Notebook: nanobody variants against a dienelactone hydrolase domain-containing protein

The target was the dienelactone hydrolase domain-containing protein from Cyanophyceae, MSQIEIKTTHVRVPNQDLQIEAYLAQPAREGKFAAVIVFQEIFGVNSNIREITELIAQQGYVAIAPAMYQRIAPGFTRDFSPEHLAFSPEAYQLGLQYYQQVKYAEIFSDIQAAIAYLKTLPSANRYLEDKGDDCDRELLVV
The starting binder was a nanobody, numbered sequentially from its first residue, EVQLVESGGGVVQPGGSLRLSCVASRIITDLDPMAWYRQTPGNQRDWLATIFGLLNIYYADSVKGRFTVSRDNAKNTVYLQMNSLRPEDTALYYCRDLVNSYWGQGTLVTVSS

Computed backbone of the complex, before any changes:
């Protein structure tokens, strides 16, 4: 069976004083599942990223997409329609501008916070590897 | 201004395969959304596939499962692998830089016995 019923919610992931907005999708049935962190592209956690997060959860994962721009432009998203190419050059340049302001150390800290958040969920199956040390069925960042 | 050069078209029998290439005149990265289209005479260009980053890879229903878009950023190149070709796939194939709306000159694919 290729589809699992899922539940979705918008959550806030604490990282010290910051509350990182995130989209969470997980199987609706009871169980413990591996986790996936879904990394946004330049347009934030938009409809495309949310759909991918849901598709991953439908395969039996707890999937979370944290907002990479939380310090820079909270709530910034732009939808991308591959059939209609529904974005403007101005939206692309703005998204690229925000992407360039992202600081590596802050993103790493936010990923660690998302991992810690996932460990608090009853549905998370496996201890998530922080920094990629030793887990052979580890967290995927996509 | 960006120039895009498609290649790899040709004549192939039904059920055959071709790999199209699109070489860009500028450095392209995963942040640059690129797409493939095709056109038959007298018709508008039909969207086939889009690649944007690792996760935003999309296909038109008519080619899903048969065509695969990919990129090699070190070569400034986007590929379209076309398998299980059918006579209705006969067209001029274009790549496109979606941000700047630049098109290549096209490469002709003919699928016939």
């Amino acid at each position: 069976m290729s589809q699992i019923e899922i539940k979705t919610t918008h959550v806030r992931v604490p990282n010290q004083d910051l509350q990182i907005e995130a989209y969470l999708a997980q199987p609706a049935r009871e169980g413990k599942f591996a986790a996936v962190i879904v990394f946004q592209e330049i347009f934030g956690v938009n409809s495309n990223i949310r759909e991918i997060t849901e598709l991953i959860a439908q395969q039996g994962y707890v999937a979370i997409a944290p907002a990479m721009y939380q310090r820079i432009a909270p709530g910034f998203t732009r939808d991308f329609s591959p059939e209609h190419l529904a974005f403007s050059p101005e939206a692309y340049q703005l998204g690229l501008q925000y992407y360039q302001q992202v600081k590596y150390a802050e993103i790493f800290s936010d990923i660690q916070a998302a991992i810690a958040y996932l460990k608090t969920l009853p549905s998370a199956n496996r201890y998530l590897e922080d920094k990629g040390d030793d887990c052979d069925r580890e967290l995927l960042v996509v | 201004e960006v120039q895009l050069v498609e290649s790899g078209g040709g004549v192939v029998q039904p059920g055959g395969s071709l790999r199209l290439s699109c070489v860009a005149s500028r450095i392209i990265t995963d942040l640059d959304p690129m797409a493939w289209y095709r056109q038959t005479p007298g018709n508008q260009r039909d969207w086939l596939a889009t690649i944007f980053g690792l996760l935003n890879i999309y296909y038109a229903d008519s080619v899903k499962g048969r065509f695969t878009v990919s990129r090699d950023n070190a070569k400034n190149t986007v590929y379209l692998q076309m398998n299980s070709l059918r006579p209705e796939d006969t067209a001029l194939y274009y790549c496109r830089d979606l941000v700047n709306s630049y098109w290549g000159q096209g490469t002709l694919v003919t699928v016939s016995s």
Structures and binding changes alike were computed, not measured: each variant was judged by how favorably a structure prediction model rated its interface with the target.

The first trial joined three replacements, L31V/N56H/L98K. In the binder's first loop, L31 lay against the target's I42 and Y99, and its backbone hydrogen-bonded to Y92. N56, in the second loop, only grazed E41, N48 and I52, while L98 in the third loop rested on L85. Applied to this binder, L31V/N56H/L98K was predicted to be strongly beneficial for binding the target, and it became the incumbent. H56 now hydrogen-bonded to E41 and reached Q40, I52, L139 and V141. V31 kept I42 and Y99 and added L96, while K98 had only slight contact with L85. The whole pose shifted, and the binder's Y58 gained a hydrogen bond to E41. A polar histidine probably suited acidic E41, but the three changes were not separated.

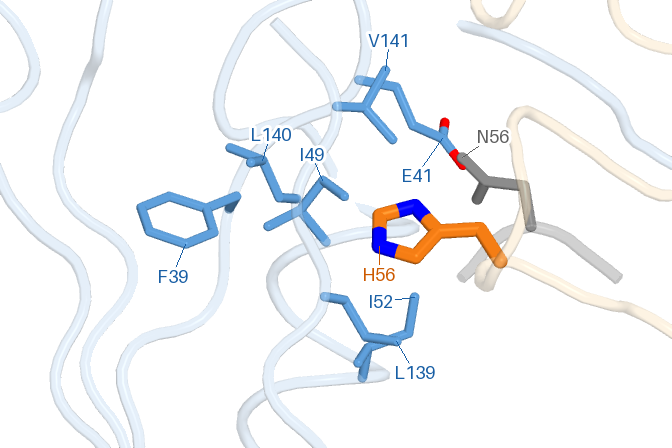
Close-up of N56H, with the old side chain gray, the new one orange and target residues including E41, I52, L139 and V141 blue. The close-ups each come from a single predicted structure, whose polar contacts are dashed; the text follows the consensus of the predictions, so the two can differ.

The next trial tested H56G/V99L/S101G. H56 held the contacts just described, centered on the target's E41. V99 and S101, both in the third loop, had no lasting contact with the target. In the H56G/V99L/S101G variant, recognition of the target was predicted to be much poorer, and the incumbent stayed. The model found no placement it trusted, so there were no new contacts to read. Glycine has no side chain with which to replace histidine's contacts, which may have contributed.

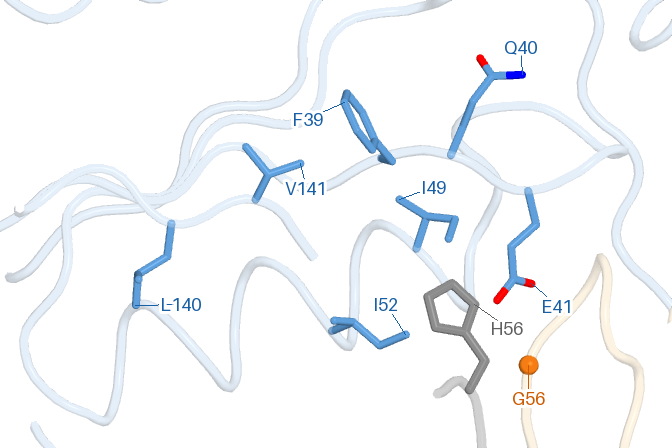
Close-up of H56G, with target residues F39, Q40, E41, I52 and V141 among those drawn.

The third trial combined P33S/F52K/V99P. P33 sat against the target's F80 and L85. F52, in the second loop, filled a largely greasy patch made by I42, F43 and F80, beside E41. V99 still had no lasting contact. Introducing P33S/F52K/V99P was predicted to lower binding to the target by a large margin, so the incumbent was kept. No reliable complex emerged. A likely contributor was F52K, which would put a charged side chain where an aromatic one had met hydrophobic residues.

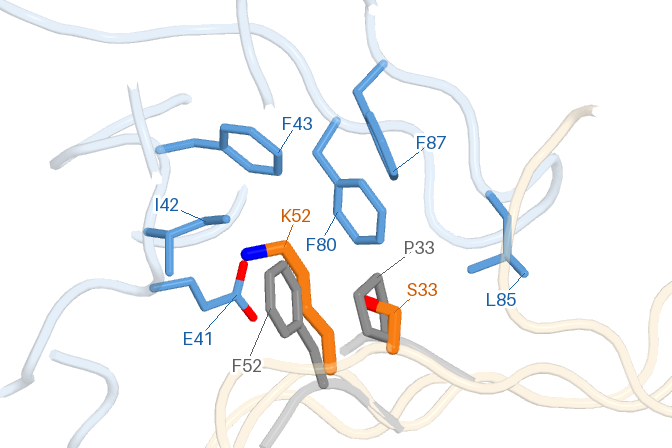
Close-up of P33S and F52K, the variant laid onto the earlier design's pose, with target residues I42, F43, F80 and L85 among those drawn.

The fourth trial was Y58H/K98R. Y58, at the end of the second loop, hydrogen-bonded to the target's E41 and lay against P82. K98 made only slight contact with L85. The Y58H/K98R variant, set against the incumbent, was predicted to be a far weaker binder of the target, and it was dropped. H58 still met P82 and now N48, but the bond to E41 was gone. R98 gained contact with F87, including a hydrogen bond to its backbone, and the binder's L55 reached V142. Those gains did not rescue the prediction, so the lost tyrosine bond to E41 may have mattered more.

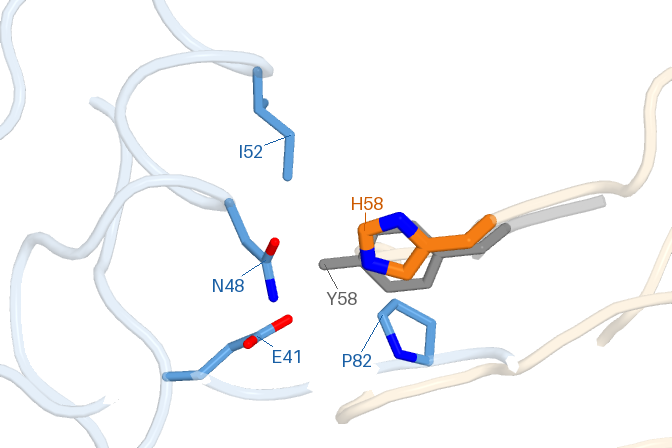
Close-up of Y58H, with target residues E41, N48, I52 and P82 drawn.

The fifth trial placed two acids in the second loop, T50D/L55D. T50 hydrogen-bonded to the backbone of the target's P82 and lay against that residue; L55 rested on L139. Applied to this binder, T50D/L55D was predicted to be severely detrimental to binding the target, and the incumbent stood. The model offered no dependable pose. Negative charge probably fits poorly here: L55 had a hydrophobic neighbor, and the target's acidic E83 lies next to P82.

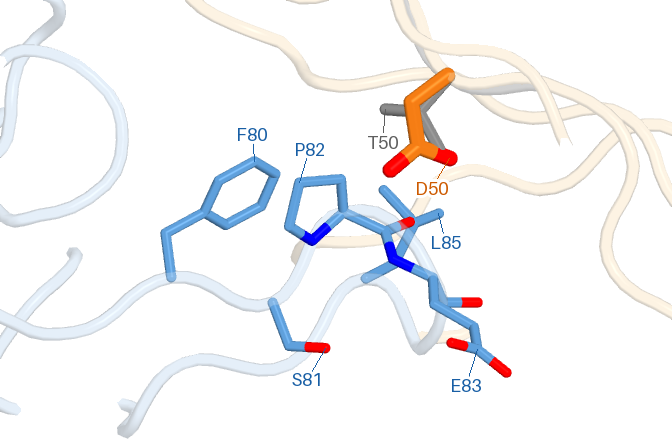
Close-up of T50D, the variant laid onto the earlier design's pose, with target residues P82, E83 and L85 among those drawn.

The sixth trial was L54P/I57L, again in the second loop. Neither L54 nor I57 had a lasting contact with the target. In the L54P/I57L variant, recognition of the target was predicted to be better, by a plain margin, and both replacements were carried forward in a new incumbent. P54 and L57 made no lasting contact either, and H56 lost its hydrogen bond to E41, bonding instead to the backbone of F39. The contacts therefore do not explain the gain. Proline does stiffen a chain, so an effect on loop shape is possible, but nothing in the modelled interface confirms it.

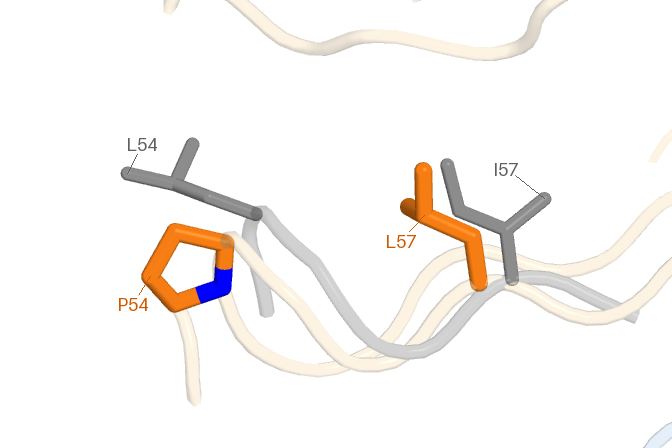
Close-up of L54P and I57L, with no target residue near enough to be drawn.

The seventh trial was A35Y/Y58L/R96N. A35 sat against the target's L85. Y58 hydrogen-bonded to E41 and touched N48, I52 and P82, while R96 had only a marginal contact with L85. Introducing A35Y/Y58L/R96N was predicted to lower binding to the target greatly, and the incumbent was retained. The complex could not be placed with confidence. Leucine cannot make the side-chain hydrogen bond that tyrosine made to E41, one plausible cause among three changes.

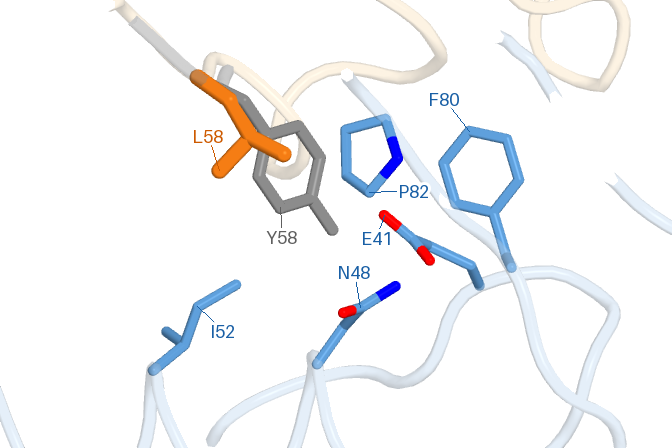
Close-up of Y58L, the variant laid onto the earlier design's pose, with target residues E41, N48, I52, F80 and P82 drawn.

The eighth trial was L55R/H56G. L55 lay against the target's V142, and H56 hydrogen-bonded to the backbone of F39 while touching E41. The L55R/H56G variant, set against the incumbent, was predicted to be a weaker binder of the target, and it was not carried forward. R55 found no lasting partner, and G56 kept only a trace of contact with E41. Y58 reached E41 and K98 reached Y92, without making up the difference. The likely reason is the loss of both original side-chain contacts, though their shares are unknown.

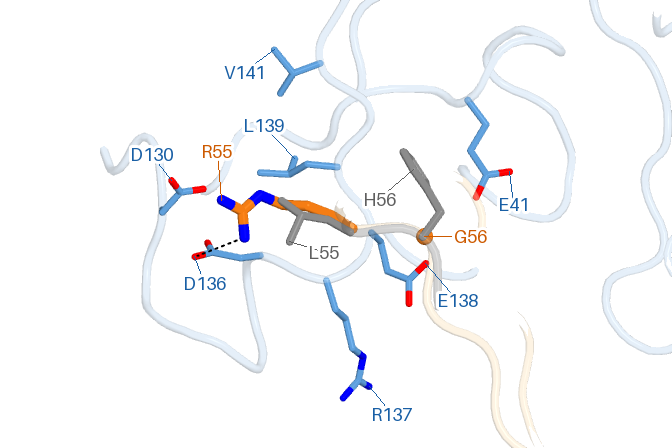
Close-up of L55R and H56G, with target residues E41, D136, R137, E138 and V141 among those drawn.

The ninth trial was D32R/T50W/H56W. D32 hydrogen-bonded to the target's Y92, T50 to the backbone of P82, and H56 to the backbone of F39. Applied to this binder, D32R/T50W/H56W was predicted to be highly detrimental to binding the target, leaving the incumbent in place. No trustworthy pose came back. Tryptophan is much larger than threonine, so crowding near P82 is one possible cause; the trial cannot separate it from the other two changes.

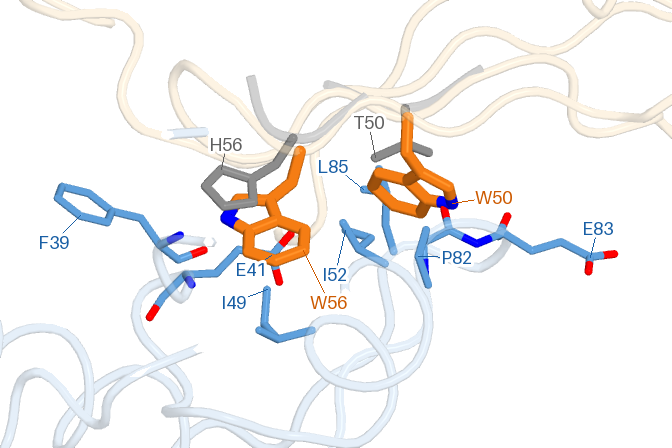
Close-up of T50W and H56W, the variant laid onto the earlier design's pose, with target residues F39, E41, P82 and L85 among those drawn.

The tenth trial was D32L/L55N/K98L. D32 again supplied its hydrogen bond to the target's Y92, L55 lay against V142, and K98 rested on F87. In the D32L/L55N/K98L variant, recognition of the target was predicted to be far poorer, and the incumbent remained. The model was unsure how the partners met. Leucine cannot replace aspartate's hydrogen bond to Y92, which probably contributed.

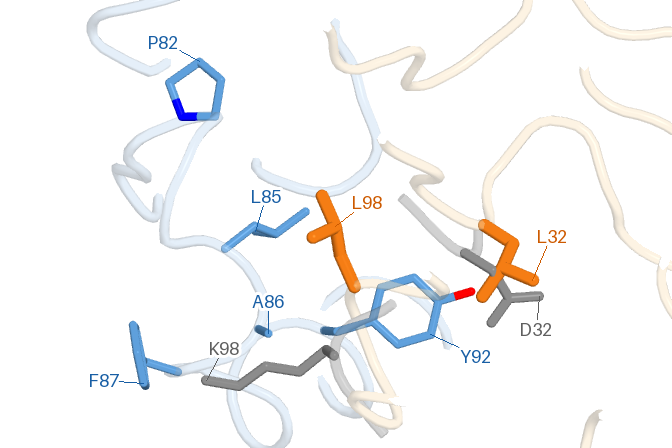
Close-up of D32L and K98L, with target residues P82, L85, A86, F87 and Y92 drawn.

The eleventh trial was V31A/H56K. V31 touched the target's I42, L96 and Y99, and its backbone hydrogen-bonded to Y92. H56 bonded to the backbone of F39 and touched E41. Introducing V31A/H56K was predicted to lower binding to the target, and the incumbent held. K56 bonded to the backbones of F39 and V142 and touched E41 and I49, but A31 kept only faint contact with I42, Y92 and L96. Alanine's smaller side chain probably left that hydrophobic area underfilled.

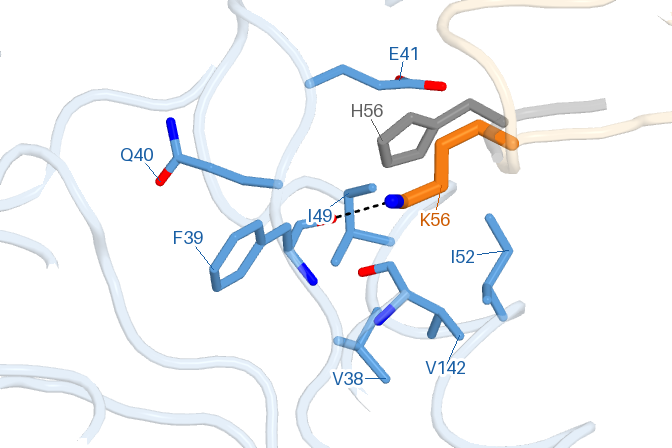
Close-up of H56K, with target residues F39, E41, I49 and V142 among those drawn.

The twelfth trial was V31F/H56G, at the same two positions, whose contacts were unchanged. The V31F/H56G variant, set against the incumbent, was predicted to be a weaker binder of the target, and it was set aside. F31 kept every contact V31 had and added Y92. G56 had little left on E41, and P33 lost L85, F52 lost E41, and Y58 exchanged I52 for F80. The missing histidine side chain is the likelier weakness, though bulkier F31 may have disturbed its neighbors.

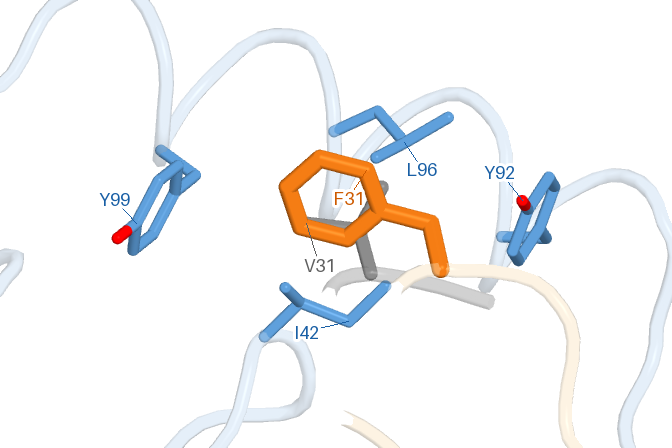
Close-up of V31F, with target residues I42, Y92, L96 and Y99 drawn.

The thirteenth trial was L55F/H56N/D97T. L55 touched the target's V142, H56 bonded to the backbone of F39 and touched E41, and D97 made a marginal contact with L85. Applied to this binder, L55F/H56N/D97T was predicted to be detrimental to binding the target, and the incumbent was unchanged. F55 met F39 as well as V142, N56 hydrogen-bonded to E41 and touched I52, and K98 reached Y92. T97 did no more than D97. The backbone bond from V31 to Y92 disappeared, but with so many contacts gained, the contacts do not clearly explain the decline.

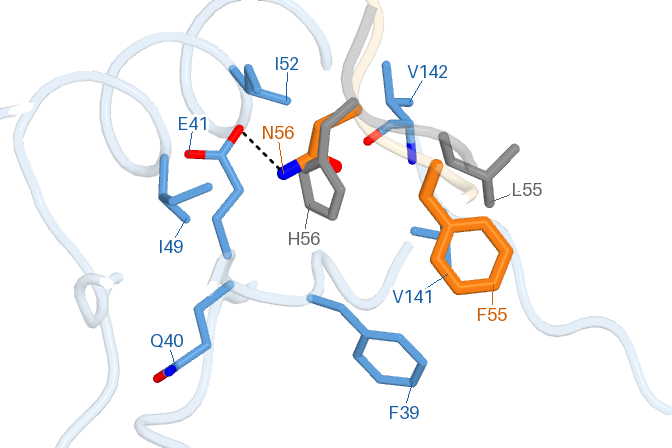
Close-up of L55F and H56N, with target residues F39, E41, I52 and V142 among those drawn.

The fourteenth trial was V31I/T50A/Y58R. V31 had its hydrophobic contacts and backbone bond to the target's Y92, T50 its bond to the backbone of P82, and Y58 its bond to E41 beside N48, I52 and P82. In the V31I/T50A/Y58R variant, recognition of the target was predicted to be much poorer, and the incumbent survived. No credible pose was returned. Alanine cannot form threonine's side-chain hydrogen bond, a probable contributor, but the changes at 31 and 58 remain entangled with it.

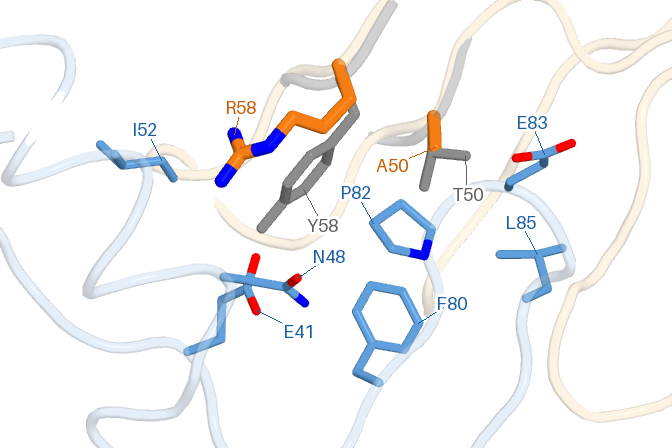
Close-up of T50A and Y58R, the variant laid onto the earlier design's pose, with target residues E41, N48, I52 and P82 among those drawn.

The fifteenth trial was F52Q/L55F. F52 touched the target's E41, I42, F43 and F80, and L55 touched V142. Introducing F52Q/L55F was predicted to lower binding to the target, so the incumbent continued. Q52 kept only E41, F55 still met V142, and the backbone bond from V31 to Y92 was lost. Polar glutamine is a poor substitute for phenylalanine among hydrophobic residues, which probably explains part of the drop.

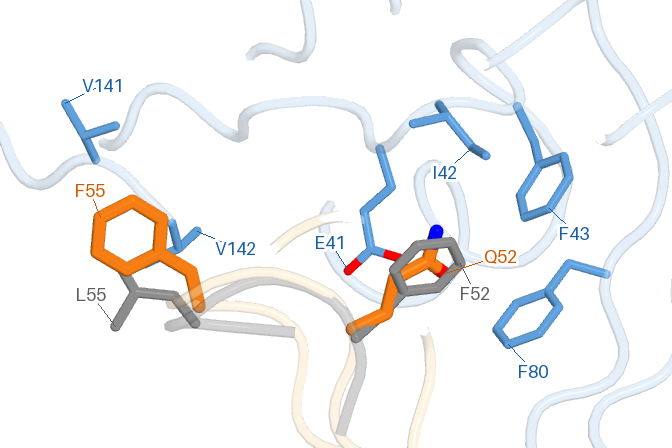
Close-up of F52Q and L55F, with target residues E41, I42, F43, F80 and V142 among those drawn.

The sixteenth trial was F52Y/L55W, starting from the same contacts at both positions. The F52Y/L55W variant, set against the incumbent, was predicted to be a weaker binder of the target. Y52 kept E41, F43 and F80 but lost I42; W55 still touched V142, and H56 gained I52. The backbone bond from V31 to Y92 was missing again. Tyrosine's added polar group may suit this greasy patch less well, but the larger side chain at 55 could equally be responsible.

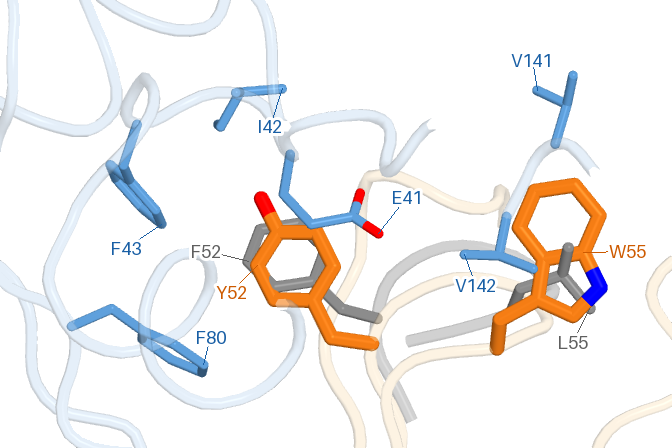
Close-up of F52Y and L55W, with target residues E41, I42, F43, F80 and V142 among those drawn.

The best design overall was the incumbent from the sixth trial, which carried L31V, N56H, L98K, L54P and I57L. It was predicted to bind far better than the start, with moderate confidence in its interface. Its full sequence: EVQLVESGGGVVQPGGSLRLSCVASRIITDVDPMAWYRQTPGNQRDWLATIFGPLHLYYADSVKGRFTVSRDNAKNTVYLQMNSLRPEDTALYYCRDKVNSYWGQGTLVTVSS

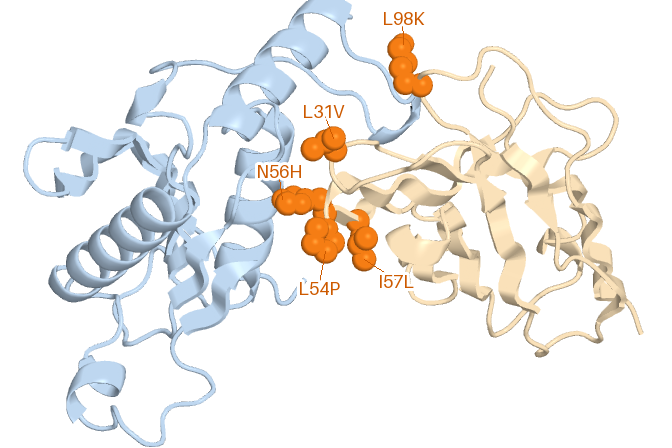
The whole final complex, with the target pale blue, the binder pale orange and the side chains that differ from the start shown as orange spheres.

The predictions favor a binder that sets hydrophobic side chains against the target's greasy patches and places a few hydrogen bonds around them. Position 52 carried phenylalanine against I42, F43 and F80; lysine, glutamine and tyrosine all appeared in weaker variants. Position 31 favored valine against I42, L96 and Y99, while alanine, phenylalanine and isoleucine came only in losing combinations. Position 55 favored leucine; charged, polar and larger aromatic replacements all accompanied losses.

Among the polar contacts, D32 bonded to Y92, T50 to the backbone of P82 and Y58 to E41, and no combination that replaced any of them held its ground. Position 56 favored histidine near F39 and E41, with glycine, tryptophan, lysine and asparagine all in poorer variants. P33 and small A35 fit beside L85, and K98 met F87, though each was tested only alongside other changes. W47 and Y37, which bonded to the backbones of P82 and E83, were never varied.

The predictions advise against charge at 52 or 55, against acid or bulk at 50, and against giving up the hydrogen bonds at 32, 50 and 58. P54 and L57 are worth keeping even though their benefit is unexplained. Because every trial joined several replacements, these are leanings, and single replacements would be needed to settle them.